# Fitting a nanobody to an N-acetyltransferase

A protein surface that mixes greasy and polar groups is an awkward thing to bind. Covering a hydrophobic side chain pays, but covering the amide or charge beside it strips away water, and the binder has to offer something in return. That is the problem on this N-acetyltransferase from Pseudomonadota, where the site spans helices, strands and loops.

Target sequence: MQTEICRLTADEHDAAYRQAAYELLQQNGWAHRISSLEQFTALVNASACNFIALKDGQVIGYIRGITDGLSNGYISMLVVDPAYRKQGVGRDLVQAVINSAPGATWVLRAGHEGSANFFEKLGFEISTMAMERNRNS

Starting nanobody (VHH): EVQLVESGGGVVQPGGSLRLSCAASGSIFSNNNMAWYRQAPGKQRELVALIFDSGTRLSADSVKGRFTISRVNAKDTVYLQMNSLRPEDTALYYCYMMQEEDFKWHGYWGQGTLVTVSS

In silico complex, binder last:
């Protein structure tokens, strides 16, 4: 069965999908950022671009995009089920976010070796202009 | 270096159907995505539906179940089948292609085709 990408909302209709996306994030390196399903639901509601990848009704990927839809965006919380990696799922999720605001500048943090190569293939470059202010000052 | 030509727009009554087509020509590479966007008067342009080279699809919630995006790669053509049309679907519909060459992604817009849904 072919992979499908769908928007994920904070509506009750999507509650099962939100639970599955939350669990995927918890199991794959994001537990320190998200303390509860309630917090995740609030993040989904506050973000303009949430997408899930579905295969046979199973959530196998998630991405979060924060954007005004016009000028700027930030990509966070990209996750793909390890069993489905290297099948283009992560690439398609990023493209879904970019195409939601095709005129916007998109920014992200590339954490580990190999993730920078992944995003470079999608047209991202190391920025000479970006500045960060850390949380927990 | 890529041209997109839309067709199939027109005037239709509520509940009717239309099929939009967009033919791409020029330097077309295999790693590309094709999409339909729309812009209603006084509103911002929004993504309607997207189809990847892999055949993976995405549709906006407002058209899910009513619109179907498809493509024929051999003809470099994308389609939008629009069923159960509503007055709020009235808009200028744009074809869009984003393709990759040597890790650089380039986007191309069509000129748009007008869809009017009114009695």
């Amino acid at each position: 069965m072919q992979t499908e990408i769908c928007r994920l909302t904070a509506d009750e209709h999507d509650a099962a999908y939100r639970q599955a996306a939350y669990e995927l994030l918890q199991q794959n390196g994001w537990a320190h950022r998200i303390s509860s399903l309630e917090q995740f639901t609030a993040l989904v509601n506050a973000s303009a671009c949430n997408f899930i990848a579905l295969k046979d009704g199973q959530v196998i990927g998630y991405i979060r995009g924060i954007t005004d839809g016009l000028s700027n965006g930030y990509i966070s919380m990209l996750v793909v089920d390890p069993a489905y990696r290297k099948q283009g799922v992560g690439r398609d999720l990023v493209q879904a976010v970019i195409n939601s605001a095709p005129g916007a500048t998109w920014v992200l943090r590339a954490g580990h070796e190999g993730s920078a190569n992944f995003f470079e293939k999608l047209g991202f470059e190391i920025s000479t202009m970006a500045m960060e202010r850390n949380r927990n000052s | 270096e890529v041209q997109l030509v839309e067709s199939g727009g027109g005037v239709v009554q509520p509940g009717g159907s239309l099929r939009l087509s967009c033919a791409a020509s020029g330097s077309i590479f295999s790693n590309n995505n094709m999409a339909w966007y729309r812009q209603a008067p006084g509103k911002q342009r929004e993504l309607v539906a997207l189809i990847f080279d892999s055949g993976t699809r995405l549709s906006a919630d407002s058209v899910k179940g009513r619109f179907t995006i498809s493509r024929v790669n051999a003809k470099d053509t994308v389609y939008l089948q629009m069923n159960s049309l509503r007055p709020e679907d009235t808009a200028l519909y744009y074809c869009y292609m984003m393709q990759e060459e040597d890790f650089k992604w380039h986007g191309y817009w069509g000129q748009g085709t007008l869809v009017t849904v009114s009695s």

Numbering runs sequentially along each chain, not by an antibody scheme. All structures and binding effects here are computed, and none has been tested experimentally.

At the start, the binder's CDR2 lies along the target's N-terminal stretch, Q2 to I5, and against the helix bearing D92, Q95 and N99. CDR3 reaches the target's K121, L122 and E125, while framework residues Y37 and W109 rest on the target's P102. Each step mutates the template, meaning the best design so far. Mutations are always in the binder.

## Step 1: E100D

E100, in CDR3, only grazes the target's K121. With the E100D variant, binding is expected to fall sharply relative to the template.

The variant has no reliable docked position. Aspartate keeps the charge but is a carbon shorter, so reach or loop shape may matter, though so faint a contact hardly explains the loss. E100 stays.

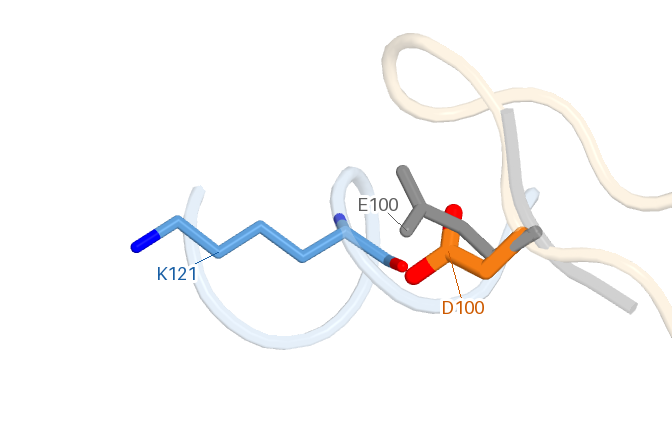
E100D near the target's K121, with the old side chain in gray, the new one in orange and target residues in blue. Only one of the repeated predictions is pictured each time, with dashes for its possible hydrogen bonds; some don't hold up in repeat predictions, and the text doesn't count them.

## Step 2: M98D

M98, also in CDR3, packs against the target's I98. Given M98D, predicted binding rises.

The aspartate gives up that packing and just brushes the target's N99. A small polar group may suit this amide-rich helix face better than methionine, although the contacts alone do not show why. M98D enters the template.

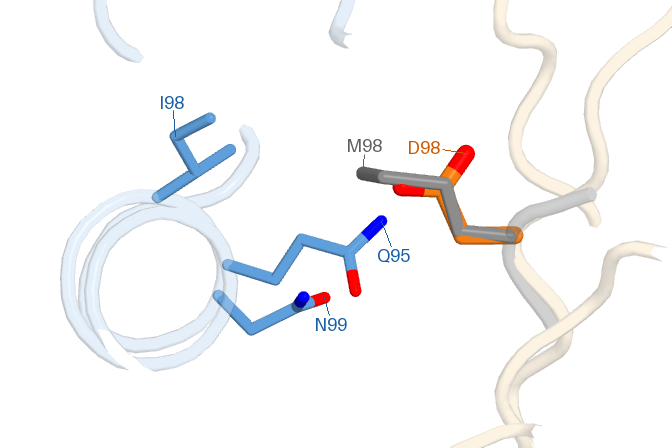
M98D with the target's Q95, I98 and N99.

## Step 3: E100I

E100 still sits at the fringe of the target's K121. Swapping in E100I is predicted to leave the nanobody a weaker binder.

Isoleucine packs on the target's L122, and the binder's D98 gains a hydrogen bond to N99. However, the binder's W105 loses its bond to the K121 backbone, and its Q44 and F52 lose packing on L70 and Q95. The new hydrophobic contact seems to unsettle the existing fit, and the template is unchanged.

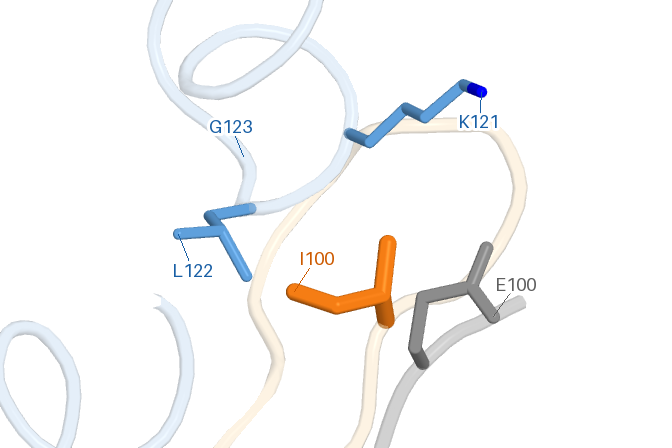
E100I with the target's K121, L122 and G123.

## Step 4: G107Q

G107, in CDR3, has no lasting contact with the target. Once G107Q is included, binding is expected to increase over the template.

Glutamine hydrogen-bonds to the backbone of the target's P102. The binder's Y96 also settles against the target's N99 and hydrogen-bonds to it, as Y37 gives up a bond to that residue. The gain may come from added reach or from a stiffer loop without glycine. G107Q is kept.

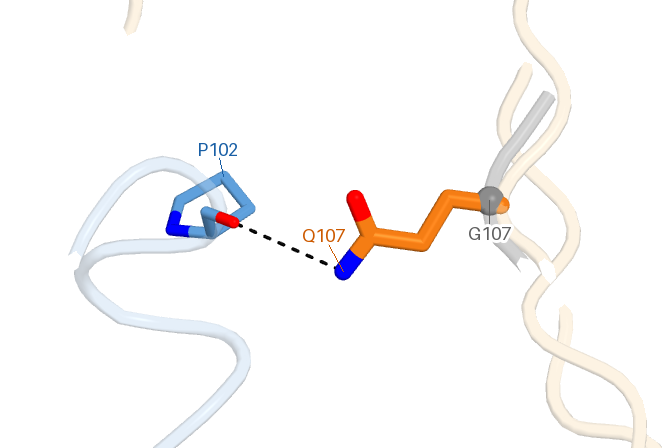
G107Q beside the target's P102.

## Step 5: E100I with Q107 in place

In the updated template, E100 again barely meets the target's K121. Given E100I, modeled binding drops.

Isoleucine again packs on the target's L122. The binder's W105 loses both L122 and its bond to the K121 backbone, moving onto the target's I98. The two side chains appear to compete for one patch. Glutamate stays, perhaps suiting this spot by being both long and polar.

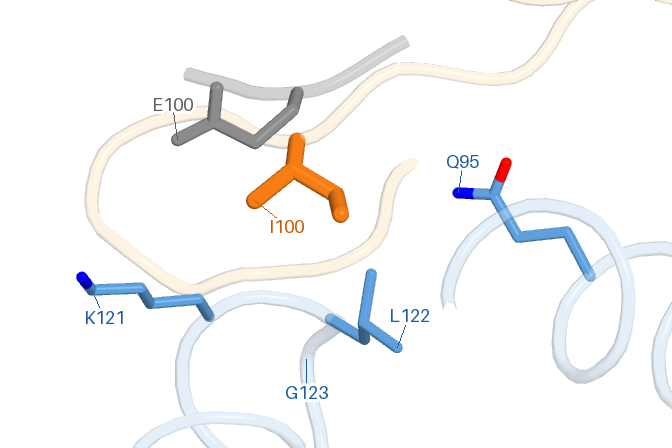
E100I with the target's Q95, K121, L122 and G123.

## Step 6: N33F

N33, in CDR1, hydrogen-bonds to the target's Q95. Swapping in N33F is expected to make a much weaker binder.

The model finds no convincing complex. Phenylalanine cannot replace the hydrogen bond, and its ring probably crowds a polar pocket. The mutation is dropped.

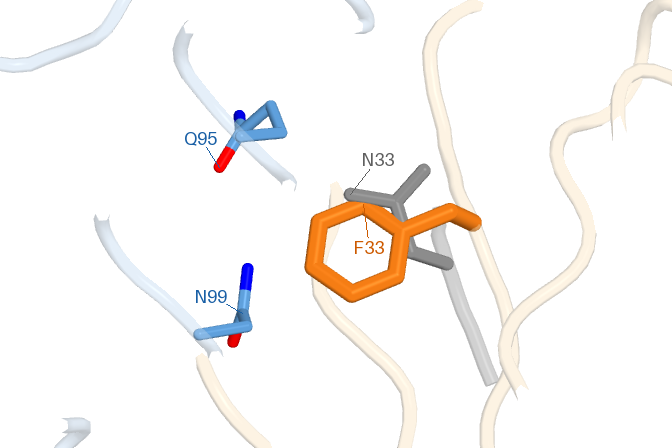
N33F with the target's Q95 and N99.

## Step 7: F103Q

F103, in CDR3, leans on the target's K121. For the F103Q variant, binding is expected to stay about level with the template.

Glutamine only skims the target's E120, K121 and G123, which suggests that the ring's packing contributes little. With no clear gain, the template retains F103.

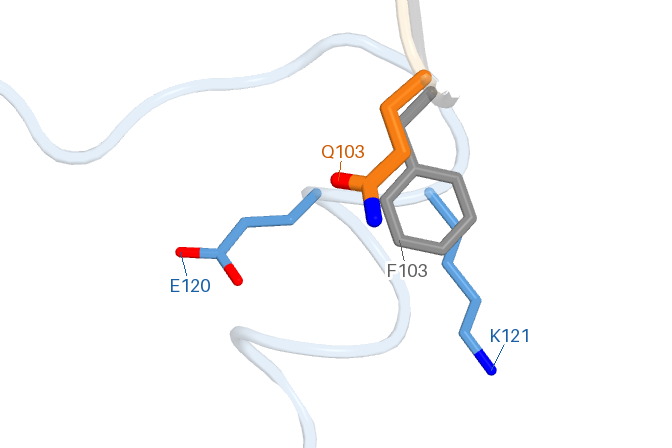
F103Q with the target's E120 and K121.

## Step 8: R57V and W105A

R57, in CDR2, pairs backbone to backbone with the target's I5. W105, in CDR3, packs on the target's L122 and hydrogen-bonds to the K121 backbone. Given both R57V and W105A, predicted binding drops steeply.

No dependable pose emerges. Alanine has neither tryptophan's broad surface nor its ring NH, whereas valine could still pair through its backbone. That makes W105A the likelier cause, but this step cannot separate the two. Neither is kept.

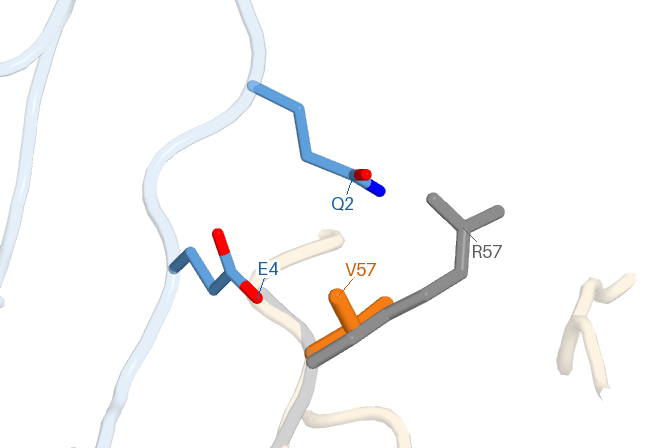
R57V with the target's Q2 and E4.

## Step 9: S54E

S54, in CDR2, hydrogen-bonds to the target's D92 and, through its backbone, to Q2. Swapping in S54E is predicted to give a weaker binder.

Glutamate forms a salt bridge with the target's R91 but also lands close to the negative D92. The binder's F52 loses its packing on the target's I5 and A96. Repulsion and lost packing plausibly outweigh the new bridge, so serine remains.

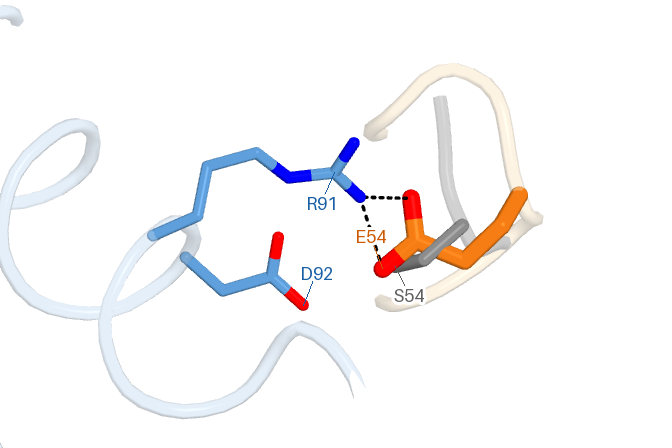
S54E with the target's R91 and D92.

## Step 10: T56S

T56, in CDR2, packs along the target's T3, E4 and I5 and hydrogen-bonds to D92. With T56S, binding is expected to increase relative to the template.

Serine keeps the bond to D92 and adds one to the T3 backbone. Shedding the methyl group costs packing but may let the hydroxyl sit better against the target's main chain. T56S is carried forward.

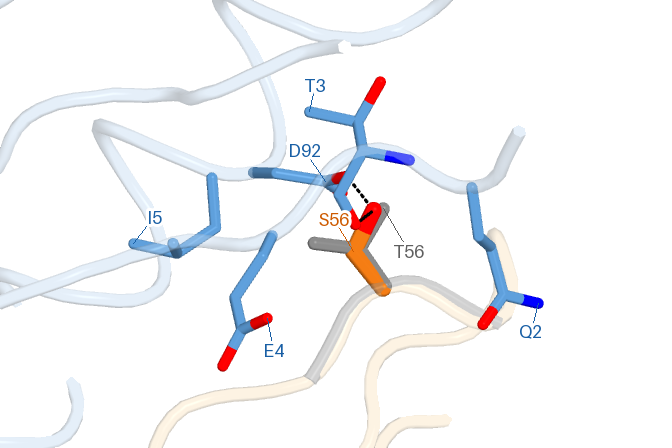
T56S with the target's Q2, T3, E4, I5 and D92.

## Step 11: N33D and D53A

N33 hydrogen-bonds to the target's Q95, while D53, in CDR2, forms a salt bridge with the target's R91. Given N33D and D53A together, predicted binding rises.

D33 takes over the R91 bridge while holding Q95, and A53 scarcely touches R91. The binder's D98 also bonds to Q95, although its S56 lets go of D92 and its Q107 of P102. The negative charge has in effect moved, probably to a better spot. Both mutations join the template, and the credit belongs to the pair.

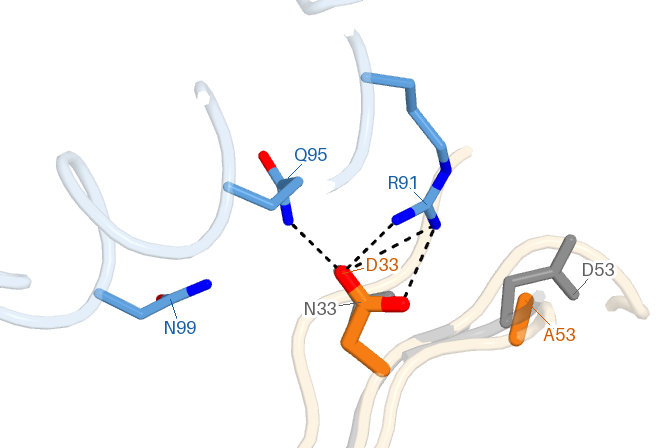
N33D and D53A with the target's R91, Q95 and N99.

## Step 12: Y96H

Y96, at the base of CDR3, hydrogen-bonds to the target's N99 and packs on N99 and P102. Swapping in Y96H should leave an about equally good binder, by prediction.

Histidine touches both residues only lightly. The binder's Q107 regains its bond to the P102 backbone, while its K104 loses a salt bridge to the target's E125. These shifts may roughly cancel, and Y96 stays.

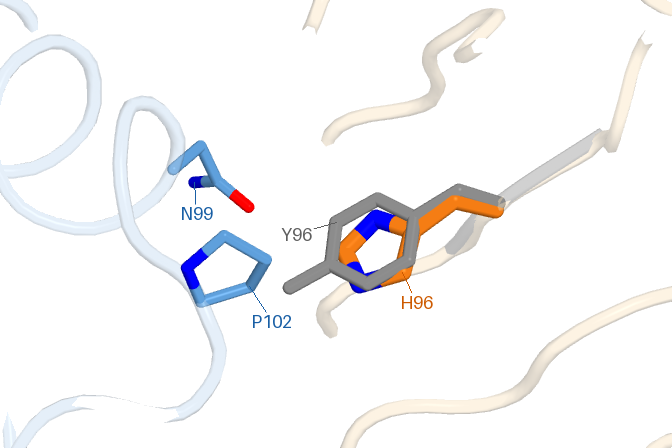
Y96H with the target's N99 and P102.

## Step 13: A53M

A53 sits just within reach of the target's R91. For the A53M variant, binding is expected to hold roughly level with the template.

Methionine makes the same glancing contact, so its extra length apparently finds nothing to grip. Alanine is retained.

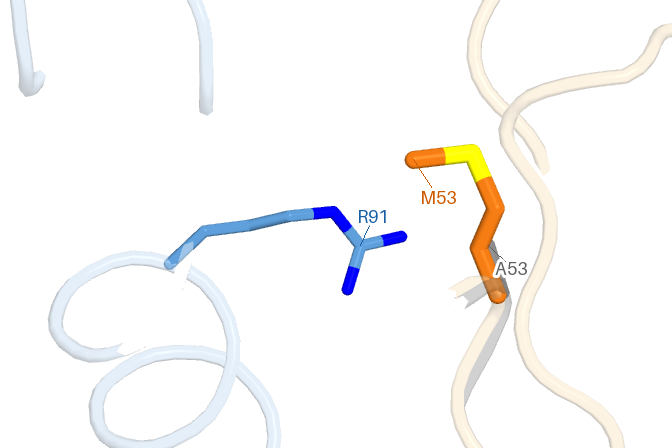
A53M beside the target's R91.

## Step 14: D98G and F103G

D98 now hydrogen-bonds to the target's Q95 and N99, and F103 packs on the target's K121. Given D98G and F103G, modeled binding drops.

G98 makes no stable contact, and G103 merely grazes E120 and K121. The binder's D33 loses Q95 and comes near the like-charged D92, and its Y96 loses the bond to N99. Since F103Q was tolerated, losing D98 is a plausible cause, but the glycines could also loosen CDR3. Both are discarded.

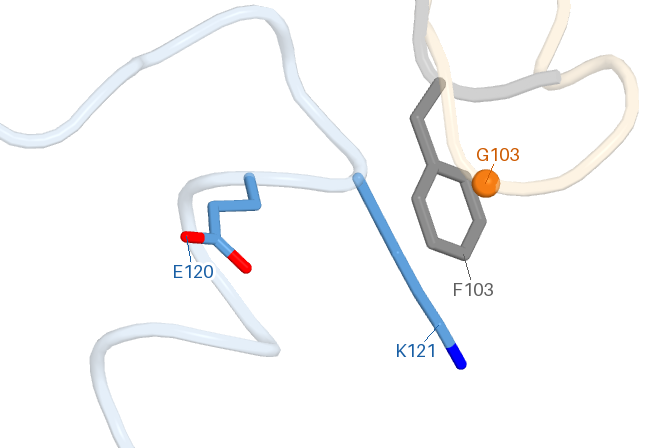
F103G with the target's E120 and K121.

## Step 15: F52R

F52, in CDR2, nestles among the target's I5, D92, Q95 and A96. Swapping in F52R is predicted to produce a far weaker binder.

The variant cannot be docked with confidence. Although D92 offers an opposite charge, arginine would probably be partly buried against hydrophobic surface that a flat ring covers better. F52 stays.

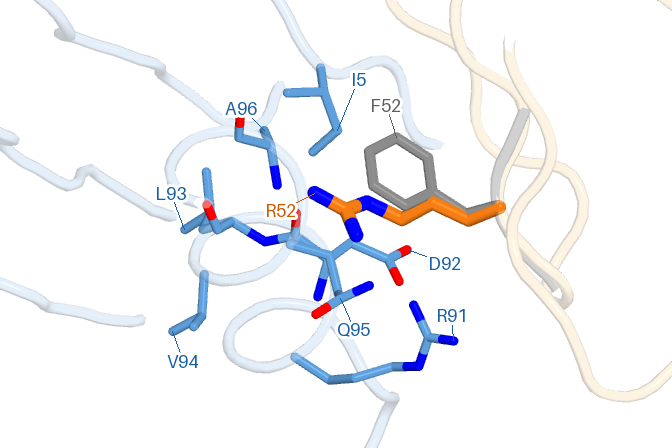
F52R laid onto the template's pose, with the target's I5, R91, D92, L93, V94, Q95 and A96.

## Step 16: Y96Q

Y96 covers the target's N99 and P102 and hydrogen-bonds to N99. With Y96Q, binding is expected to decrease greatly relative to the template.

Glutamine hardly reaches N99 and misses P102. The binder's Y37, L47 and L50 pick up contacts with N99, while its N31 loses a hydrogen bond to the target's R91. Because histidine was tolerated, a flat ring may matter more than tyrosine's hydrogen bond. The template keeps Y96.

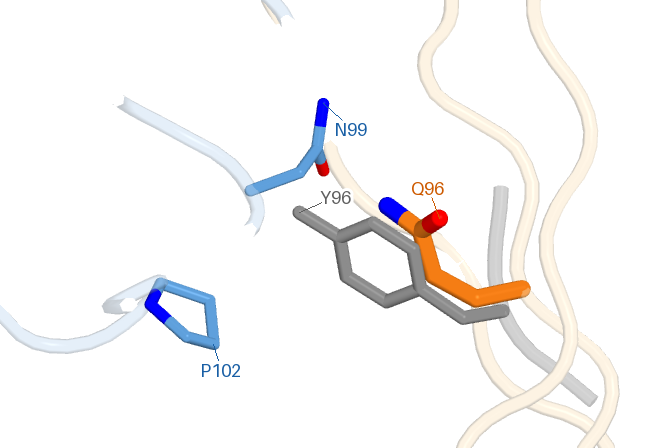
Y96Q with the target's N99 and P102.

## Step 17: R57L

R57 holds the target's I5 through backbone pairing. Given R57L, predicted binding stays about level.

Leucine preserves that pairing, extends it to the target's T3 and packs on Q2. Elsewhere, the binder's K64 gains a salt bridge to E4 as its K104 loses the one to E125. The main chain seems to do the work here, which also hints that W105A was the problem in step 8. R57 remains.

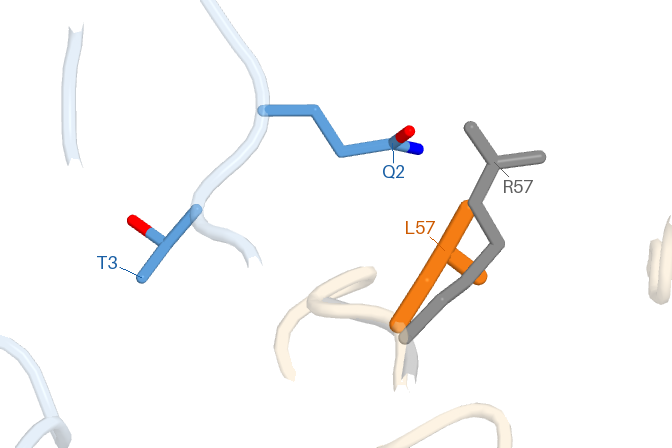
R57L with the target's Q2 and T3.

## Step 18: D33Q

D33 forms a salt bridge with the target's R91 and a hydrogen bond with Q95. Swapping in D33Q is expected to leave a much weaker binder.

Glutamine still bonds to Q95 and packs on it, but the bridge is gone and the binder's D98 loses its own bond to Q95. With D53 already replaced, R91 has no acidic partner. Lost charge and added length probably both hurt, and D33 stays.

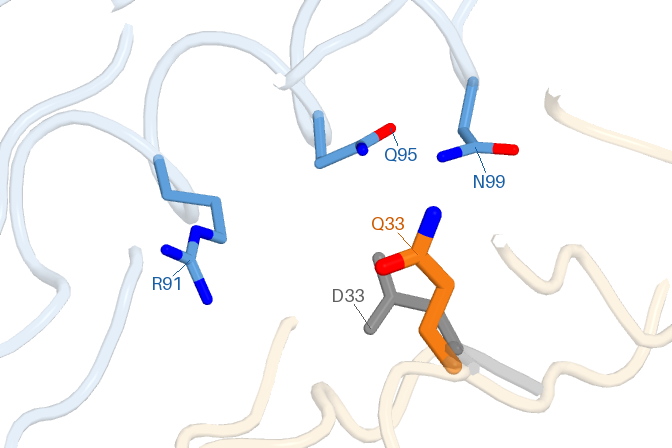
D33Q with the target's R91, Q95 and N99.

## What this target wants from a binder

The best design is the template from step 11, carrying N33D, D53A, T56S, M98D and G107Q. Its modeled interface is confident, and it is predicted to bind far better than the starting nanobody.

Final sequence: EVQLVESGGGVVQPGGSLRLSCAASGSIFSNNDMAWYRQAPGKQRELVALIFASGSRLSADSVKGRFTISRVNAKDTVYLQMNSLRPEDTALYYCYMDQEEDFKWHQYWGQGTLVTVSS

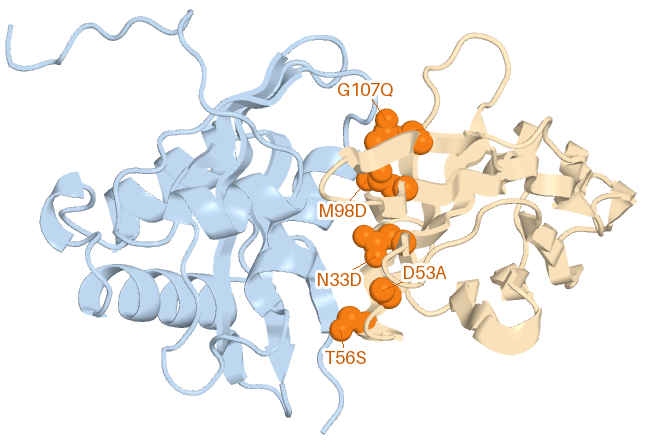
The final complex, with the target in pale blue, the binder in pale orange and the side chains that differ from the start as orange spheres.

Along the target's R91, Q95 and N99, the predictions favor short polar side chains. The binder's D33 engages R91 and Q95, N31 supports it at R91, and D98 links Q95 with N99. Charge needs careful placement, since an acid at binder position 54 reaches R91 but also meets D92.

Around that network, the models favor rings: binder F52 over the target's I5 and A96, tyrosine or histidine at 96 by N99 and P102, and probably W105 on L122. At the target's N-terminal stretch they favor serine at binder position 56 and backbone pairing at 57, with L58 packed alongside. Glutamine beats glycine at 107, although its direct contact does not persist.

Binder positions 53, 57 and 103 each tolerate the single substitution tried. The predictions argue against arginine at 52, a bulky or longer neutral residue at 33, glutamine at 96, and trading E100 for a shorter acid or a branched hydrophobe, however minor its contact looks.